# Mutations in a minibinder against a MerR family transcriptional regulator

The target is a MerR family transcriptional regulator from Alphaproteobacteria, possibly a single domain of the protein.

Target sequence: MPEAFRIGELSRRSGRSIHTIRWYEAQGLMPGVTRDAGGRRVYASDHVIWLELVDRLRLTGMSVAEIRAYARHVREGRAGRPRLRDILAAHAAETGRRIEDLREAKSFIERKIRFYDDWITTGVRPAIPKRPKPRP

Starting binder sequence: KDWRAAFDGLSPEELNQALDLAEESGREFDRALRAARGVPEDDFDFDFDDDEDFDEFMEQFMAELKKLLQ

Computed backbone of the complex, before any changes:
Amino acid sequence: MPEAFRIGELSRRSGRSIHTIRWYEAQGLMPGVTRDAGGRRVYASDHVIWLELVDRLRLTGMSVAEIRAYARHVREGRAGRPRLRDILAAHAAETGRRIEDLREAKSFIERKIRFYDDWITTGVRPAIPKRPKPRP
Amino acid sequence: KDWRAAFDGLSPEELNQALDLAEESGREFDRALRAARGVPEDDFDFDFDDDEDFDEFMEQFMAELKKLLQ
């Protein structure tokens, strides 16, 4: 490996449209794209994995500038690897904090659903529950 | 044209909206180009790699994006 293929196969394997892939390249978000003798772009399995990573970073709130910086450090090879690791670690930590905030919000909402379920079933407004206390 | 600067100021939410639009616009553009050239939708060997086609796509996409974000 790597297996070499054209943009249509990358589109099929990644689920991204051809023009979205070209847009990523234009934004500096596609490191390692080469060209064959006919001037056509050549892609590999690493680009499928890369597009999945970019999607994950984008959907969890990384800015264009941050993703572009990440891609730039990929192009730096060995010299860029400590910075790549640091960027991902910081993003994972922030994403983790947001997951916990959402988990807590979801739990609150679920308690409110049960409150209304009880009220609907019994016709009597339930007592206001105390916040949960894990207790020794 | 240098398309990079157009996106530097987008918030993460605006970036997600732009990428969703790019996917929708890209699929529509691909479909239309295939129809115009008589290329089956399942022909993955057909090469849309032409810079002229990409520039045409970008002009349409940028016009739509301006409407979305105004």

All structures and binding outcomes described here are computed predictions rather than measurements.

## Design 1: Arg4→His and Asp50→Tyr

Predicted affinity after the binder mutations Arg4→His and Asp50→Tyr is greatly reduced. In the parent, here the starting binder, both residues lie in loops: Arg4 hydrogen-bonds to the backbone of target Ala26 and rests against Gln27, while Asp50 only grazes target Arg22. The variant cannot be placed reliably on the target, and the two mutations' effects cannot be separated. Neither is kept.

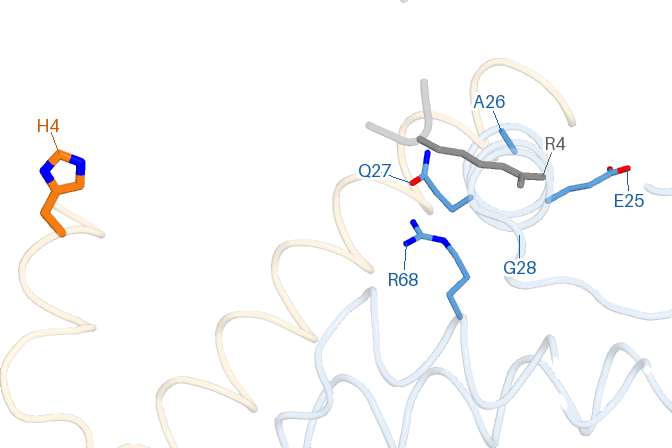
Arg4→His overlaid on the parent's pose near target Ala26, Gln27 and Arg68, with the old side chain gray, the new one orange and target residues blue. These views use one predicted model apiece and draw its polar contacts as dashes; some don't hold up in repeat predictions, and the text doesn't count them.

## Design 2: Phe29→Tyr

The Phe29→Tyr variant is modelled to bind far worse. In the parent, Phe29 of the binder's first helix lies against target His19. Tyrosine adds only a hydroxyl, yet no dependable binding mode emerges, suggesting that the ring's surroundings poorly accommodate a polar extension. Phe29 stays.

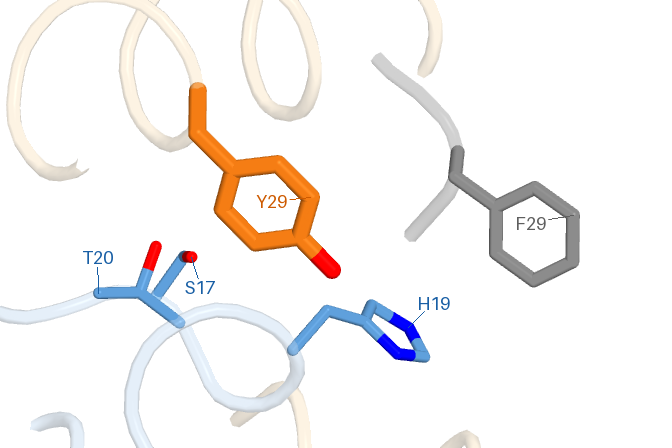
Phe29→Tyr overlaid on the parent's pose, beside target Ser17, His19 and Thr20.

## Design 3: Leu19→Ala and Phe61→Met

The variant with Leu19→Ala and Phe61→Met shows much better predicted binding. In the first helix, Leu19 touches target Trp23, Tyr24 and Arg58, whereas alanine reaches only Trp23. In the second helix, Met61 preserves the contact of Phe61 with that tryptophan.

Binder Trp3, Leu15 and Asn16 gain contacts with target Ala26, Trp23 and Ser63, respectively, while losses include the salt bridge from binder Asp8 to target Arg68. The binder may settle more comfortably around the tryptophan, but neither mutation can be credited alone. This design becomes the parent.

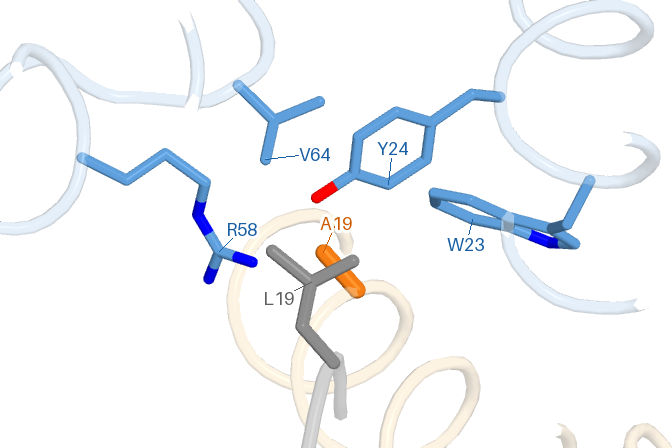
Leu19→Ala with target Trp23, Tyr24, Arg58 and Val64.

## Design 4: Met58→Trp

With Met58→Trp, the expected strength of binding shrinks sharply. Met58, in the second helix, is another of the binder side chains around target Trp23. A rigid indole may not fit where flexible methionine does, and the variant's position on the target is uncertain. The mutation is dropped.

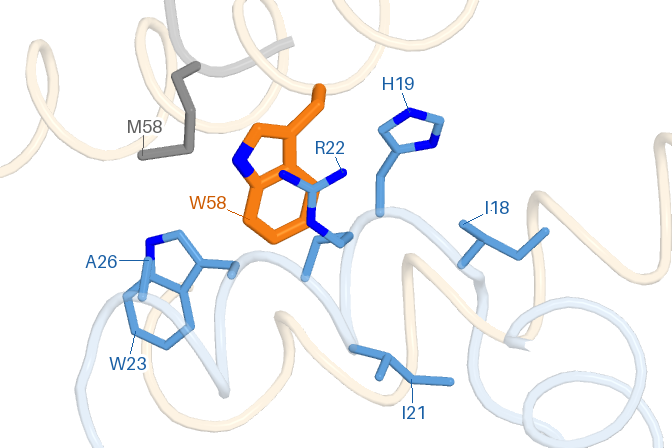
Met58→Trp overlaid on the parent's pose, near target His19, Arg22, Trp23 and Ala26.

## Design 5: Ala19→Ile

Computed affinity after Ala19→Ile is greatly reduced. The parent's alanine sits against target Trp23, but isoleucine yields no trustworthy complex. Isoleucine branches at its β-carbon, so it may crowd the space next to the backbone or suit the first helix less well. Ala19 is retained.

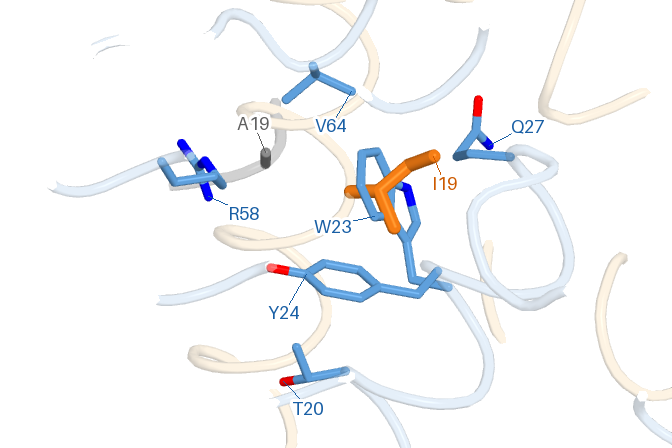
Ala19→Ile overlaid on the parent's pose, among target Trp23, Tyr24, Arg58 and Val64.

## Design 6: Ala22→Leu

For Ala22→Leu, the model indicates a far weaker interface. Binder Ala22 touches target Trp23 and hydrogen-bonds through its backbone to Thr20, so the first helix runs very close to the target here. Leucine probably lacks room, and no reliable pose is found. The parent stands.

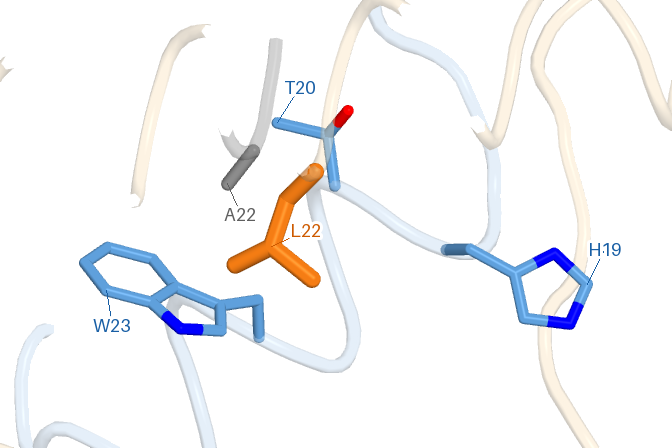
Ala22→Leu overlaid on the parent's pose, next to target His19, Thr20 and Trp23.

## Design 7: Phe7→Val and Asp30→Gln

The variant with Phe7→Val and Asp30→Gln shows much poorer predicted binding. Phe7, in a binder loop, spans target Trp23 and Gln27; valine reaches only Trp23. In the parent's first helix, Asp30 contacts target Ser17 and Ile18 and hydrogen-bonds to the His19 side chain and the backbones of Ile18 and His19. Glutamine merely rests on Ile18.

The binder shifts, and its Gly26 and Arg27 lose their backbone hydrogen bonds to target Ser17. A short carboxylate seems well suited to these backbone amides, although the missing ring may also matter. Both mutations are discarded.

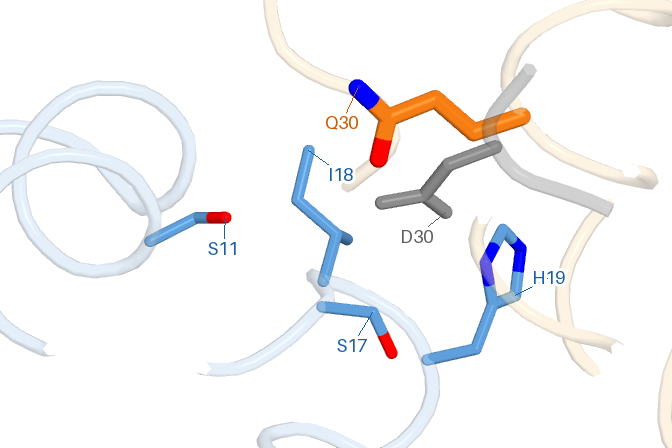
Asp30→Gln with target Ser17, Ile18 and His19.

## Design 8: Gly26→Asp

After Gly26→Asp, the modelled strength of binding falls steeply. Gly26, in the first helix, makes a backbone hydrogen bond to target Ser17, an approach that may leave no space for a side chain. The aspartate variant has no well-defined placement, and glycine stays.

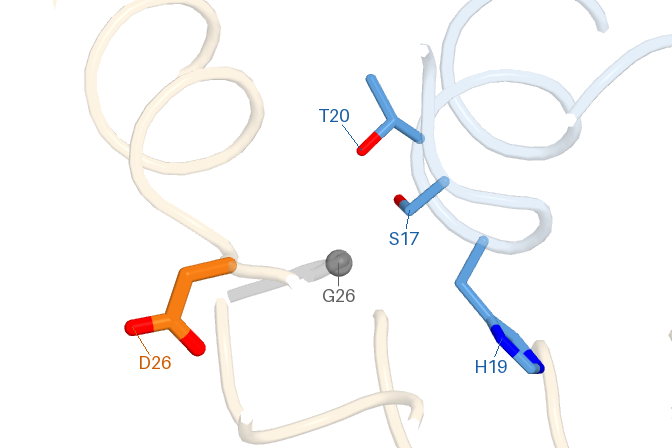
Gly26→Asp overlaid on the parent's pose, near target Ser17, His19 and Thr20.

## Design 9: Phe48→Asp

Predicted affinity after Phe48→Asp is improved. Phe48, in the loop between the binder's helices, lies against target Ile18 and His19, whereas aspartate only brushes these residues and Ile7. Binder Phe46 now contacts Ile18, and Asp51 gains a salt bridge to target Arg41, although Trp3 leaves target Ala26.

Removing the ring may let the loop rearrange, with another phenylalanine covering the hydrophobic spot, and the added negative charge plausibly suits the arginine-rich surface nearby. This design becomes the parent.

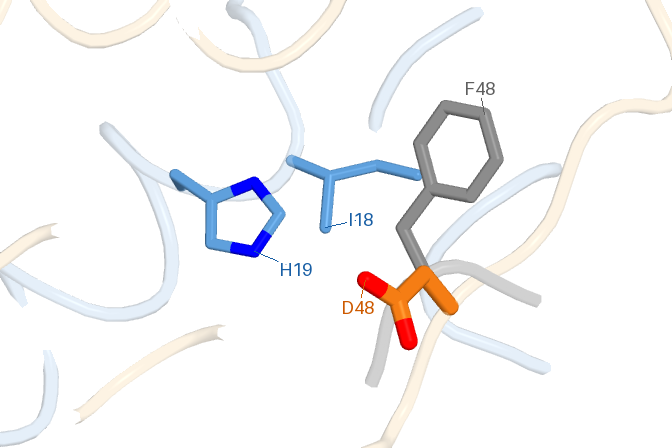
Phe48→Asp with target Ile18 and His19.

## Design 10: Phe57→Leu

The Phe57→Leu variant is expected to bind far worse. Phe57 extends from the second helix to target His19, but leucine makes no lasting target contact. New interactions, including a salt bridge from binder Glu23 to target Arg58, accompany the loss of others, such as the bond from binder Gly26 to target Ser17. The ring's reach and flat face appear important, and Phe57 is kept.

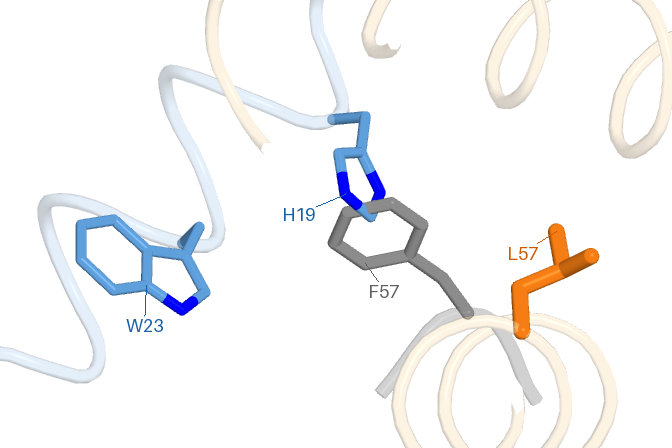
Phe57→Leu with target His19 and Trp23.

## Design 11: Asp8→Ser

The Asp8→Ser variant shows essentially unchanged binding in the prediction. In this parent, the loop residue Asp8 only skims target Arg68. Serine has no persistent contact, and binder Arg4 regains its contact with target Gln27. The charge at this position seems to contribute little, and the mutation is not carried forward.

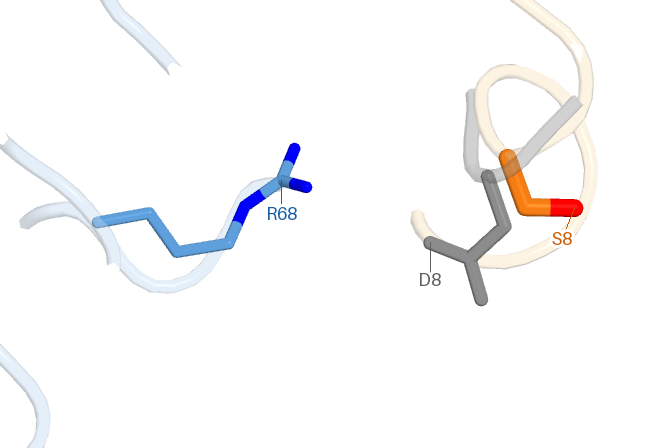
Asp8→Ser with target Arg68.

## Design 12: Gly26→Met and Asp48→Phe

With Gly26→Met and Asp48→Phe, the computed strength of binding shrinks greatly. Methionine adds bulk where the binder's backbone meets target Ser17, and phenylalanine reverses the loop mutation near target Ile18 and His19. No credible pose results. Designs 8 and 9 suggest that both mutations are unfavorable, though their shares are unknown. Neither is adopted.

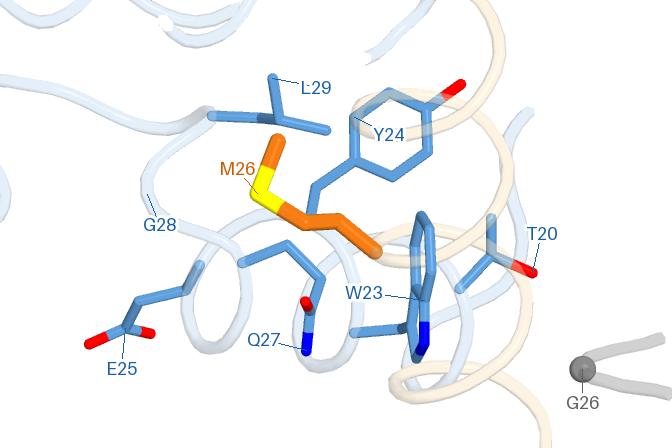
Gly26→Met overlaid on the parent's pose, with target Thr20, Trp23, Tyr24 and Gln27 among the residues drawn.

## Design 13: Glu23→Phe and Asp51→Tyr

Modelled affinity after Glu23→Phe and Asp51→Tyr is greatly reduced. Glu23, in the first helix, forms a salt bridge with target Arg16, hydrogen-bonds to Tyr24 and touches Thr20; phenylalanine only lies against Arg16. Asp51, in the second helix, pairs with target Arg22 and Arg41, whereas tyrosine contacts Ile7 and Ile18 instead.

Binder Asp49 also loses its hydrogen bond to the backbone of target Arg41. The new nonpolar contacts apparently cannot replace the charge pairs, although neither mutation is tested alone. The parent is retained.

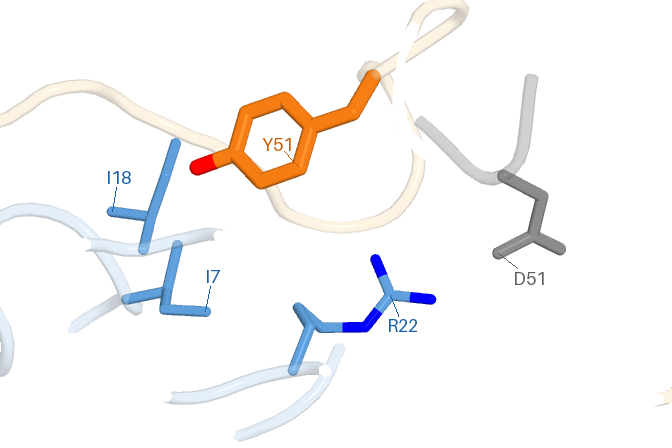
Asp51→Tyr with target Ile7, Ile18 and Arg22, the parent overlaid on the variant's pose.

## Design 14: Ala19→Val

The Ala19→Val variant is predicted to bind worse. Valine keeps alanine's contact with target Trp23 and adds Tyr24, Arg58 and Val64, but binder Leu15 and Asn16 lose their contacts with target Ala65 and Ser63. Like isoleucine, valine is β-branched and may unsettle this stretch of helix, outweighing its extra contacts. Alanine stays.

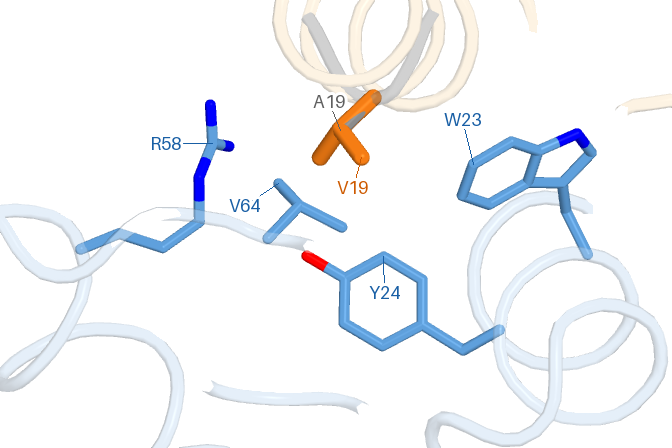
Ala19→Val with target Trp23, Tyr24, Arg58 and Val64.

## Design 15: Lys1→Pro and Ala19→Tyr

The variant with Lys1→Pro and Ala19→Tyr shows about the same computed binding. Neither residue at the binder's N terminus engages the target consistently. Tyr19 extends beyond target Trp23 to Tyr24, Leu29, Val54, Arg58 and Val64 and hydrogen-bonds to Tyr24, while binder Asn16 exchanges its backbone hydrogen bond to target Arg58 for a packing contact.

A large side chain can thus be accommodated, which suggests that branching rather than size disfavors valine and isoleucine. The wider contact brings no net gain, and the parent stands.

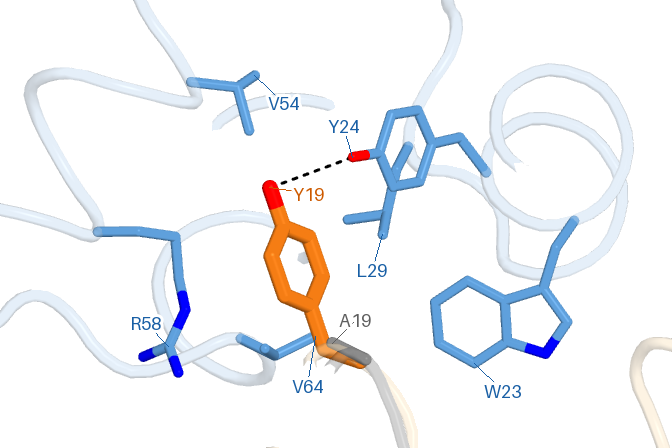
Ala19→Tyr with target Trp23, Tyr24, Leu29, Val54, Arg58 and Val64.

## Design 16: Asp45→Pro and Asp50→Ser

With Asp45→Pro and Asp50→Ser, the expected strength of binding persists at about the parent's level. In the loop between the helices, Asp45 has no stable target contact, whereas proline touches target Gly8. Ser50, like Asp50, only grazes target Arg22. Neither aspartate forms a salt bridge with the target, which may explain why both can be replaced. The mutations are not kept.

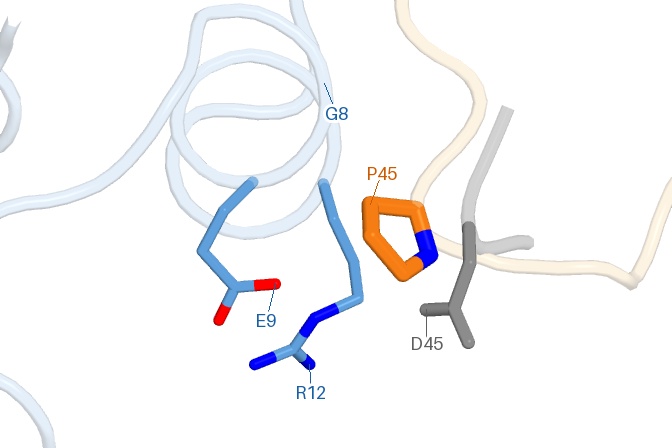
Asp45→Pro with target Gly8, Glu9 and Arg12.

## Design 17: Phe54→His

Predicted affinity after Phe54→His is greatly reduced. From the second helix, Phe54 contacts target His19, Arg22, Trp23 and Ala26. The smaller, more polar histidine probably fills this site poorly, and the variant cannot be positioned with confidence. Phe54 remains.

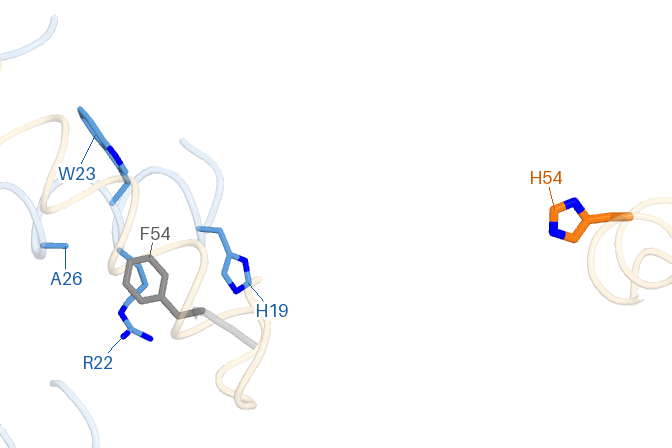
Phe54→His overlaid on the parent's pose, among target His19, Arg22, Trp23 and Ala26.

## Design 18: Phe29→Tyr and Asp48→Phe

The variant with Phe29→Tyr and Asp48→Phe is modelled to bind far worse. Tyr29 keeps the contact with target His19. Unlike the aspartate, Phe48 lies firmly against target Ile18 and His19, and its backbone hydrogen-bonds to Arg22. However, binder Asp51 loses its salt bridge to target Arg41, and binder Arg27 approaches the like-charged target Arg16. Poorer charge pairing may contribute, and designs 2 and 9 weigh against both mutations. Neither is retained.

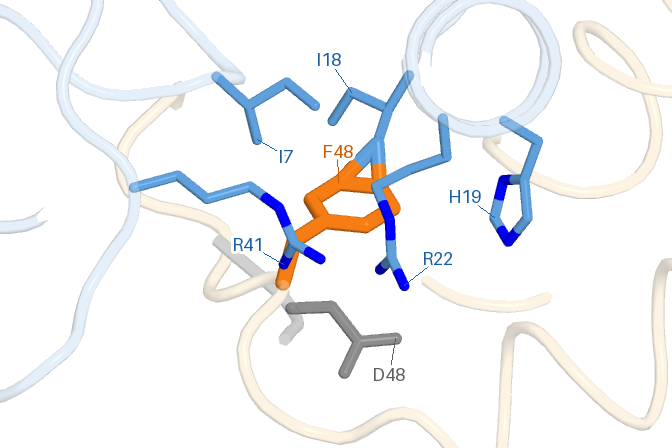
Asp48→Phe with target Ile18, His19, Arg22 and Arg41, the parent overlaid on the variant's pose.

## The best design and the target's preferences

Design 9, carrying Leu19→Ala, Phe48→Asp and Phe61→Met, is the best overall. Its interface is modelled with confidence, and its predicted binding is far better than that of the starting binder.

Final binder sequence: KDWRAAFDGLSPEELNQAADLAEESGREFDRALRAARGVPEDDFDFDDDDDEDFDEFMEQMMAELKKLLQ

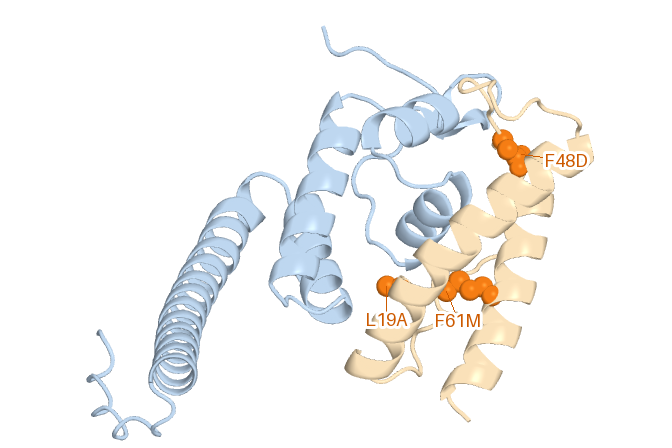
The final complex, with the target pale blue, the binder pale orange and the side chains that differ from the start as orange spheres.

The predictions favor a nonpolar enclosure for target Trp23, formed by binder Phe7, Leu15, Ala19, Ala22, Phe54, Met58 and Met61. Around target His19, they favor phenylalanine at binder positions 29, 54 and 57. Where the first helix passes target Ser17 and Thr20, the small Gly26 and Ala22 are preferred.

Acidic binder residues supply the main polar anchors: Asp20 pairs with target Arg58, Glu23 with Arg16, Asp49 with Arg41, and Asp51 with Arg22 and Arg41, while Asp30 binds the backbone of target Ile18 and His19. Aspartate is preferred over phenylalanine at binder position 48, leaving Phe46 to cover target Ile18. Binder positions 1, 8, 45 and 50 tolerate some change.

The predictions argue against added bulk at binder positions 22, 26 and 58, β-branching at 19, smaller or more polar replacements for the rings around target His19, and trading salt bridges for aromatic contacts.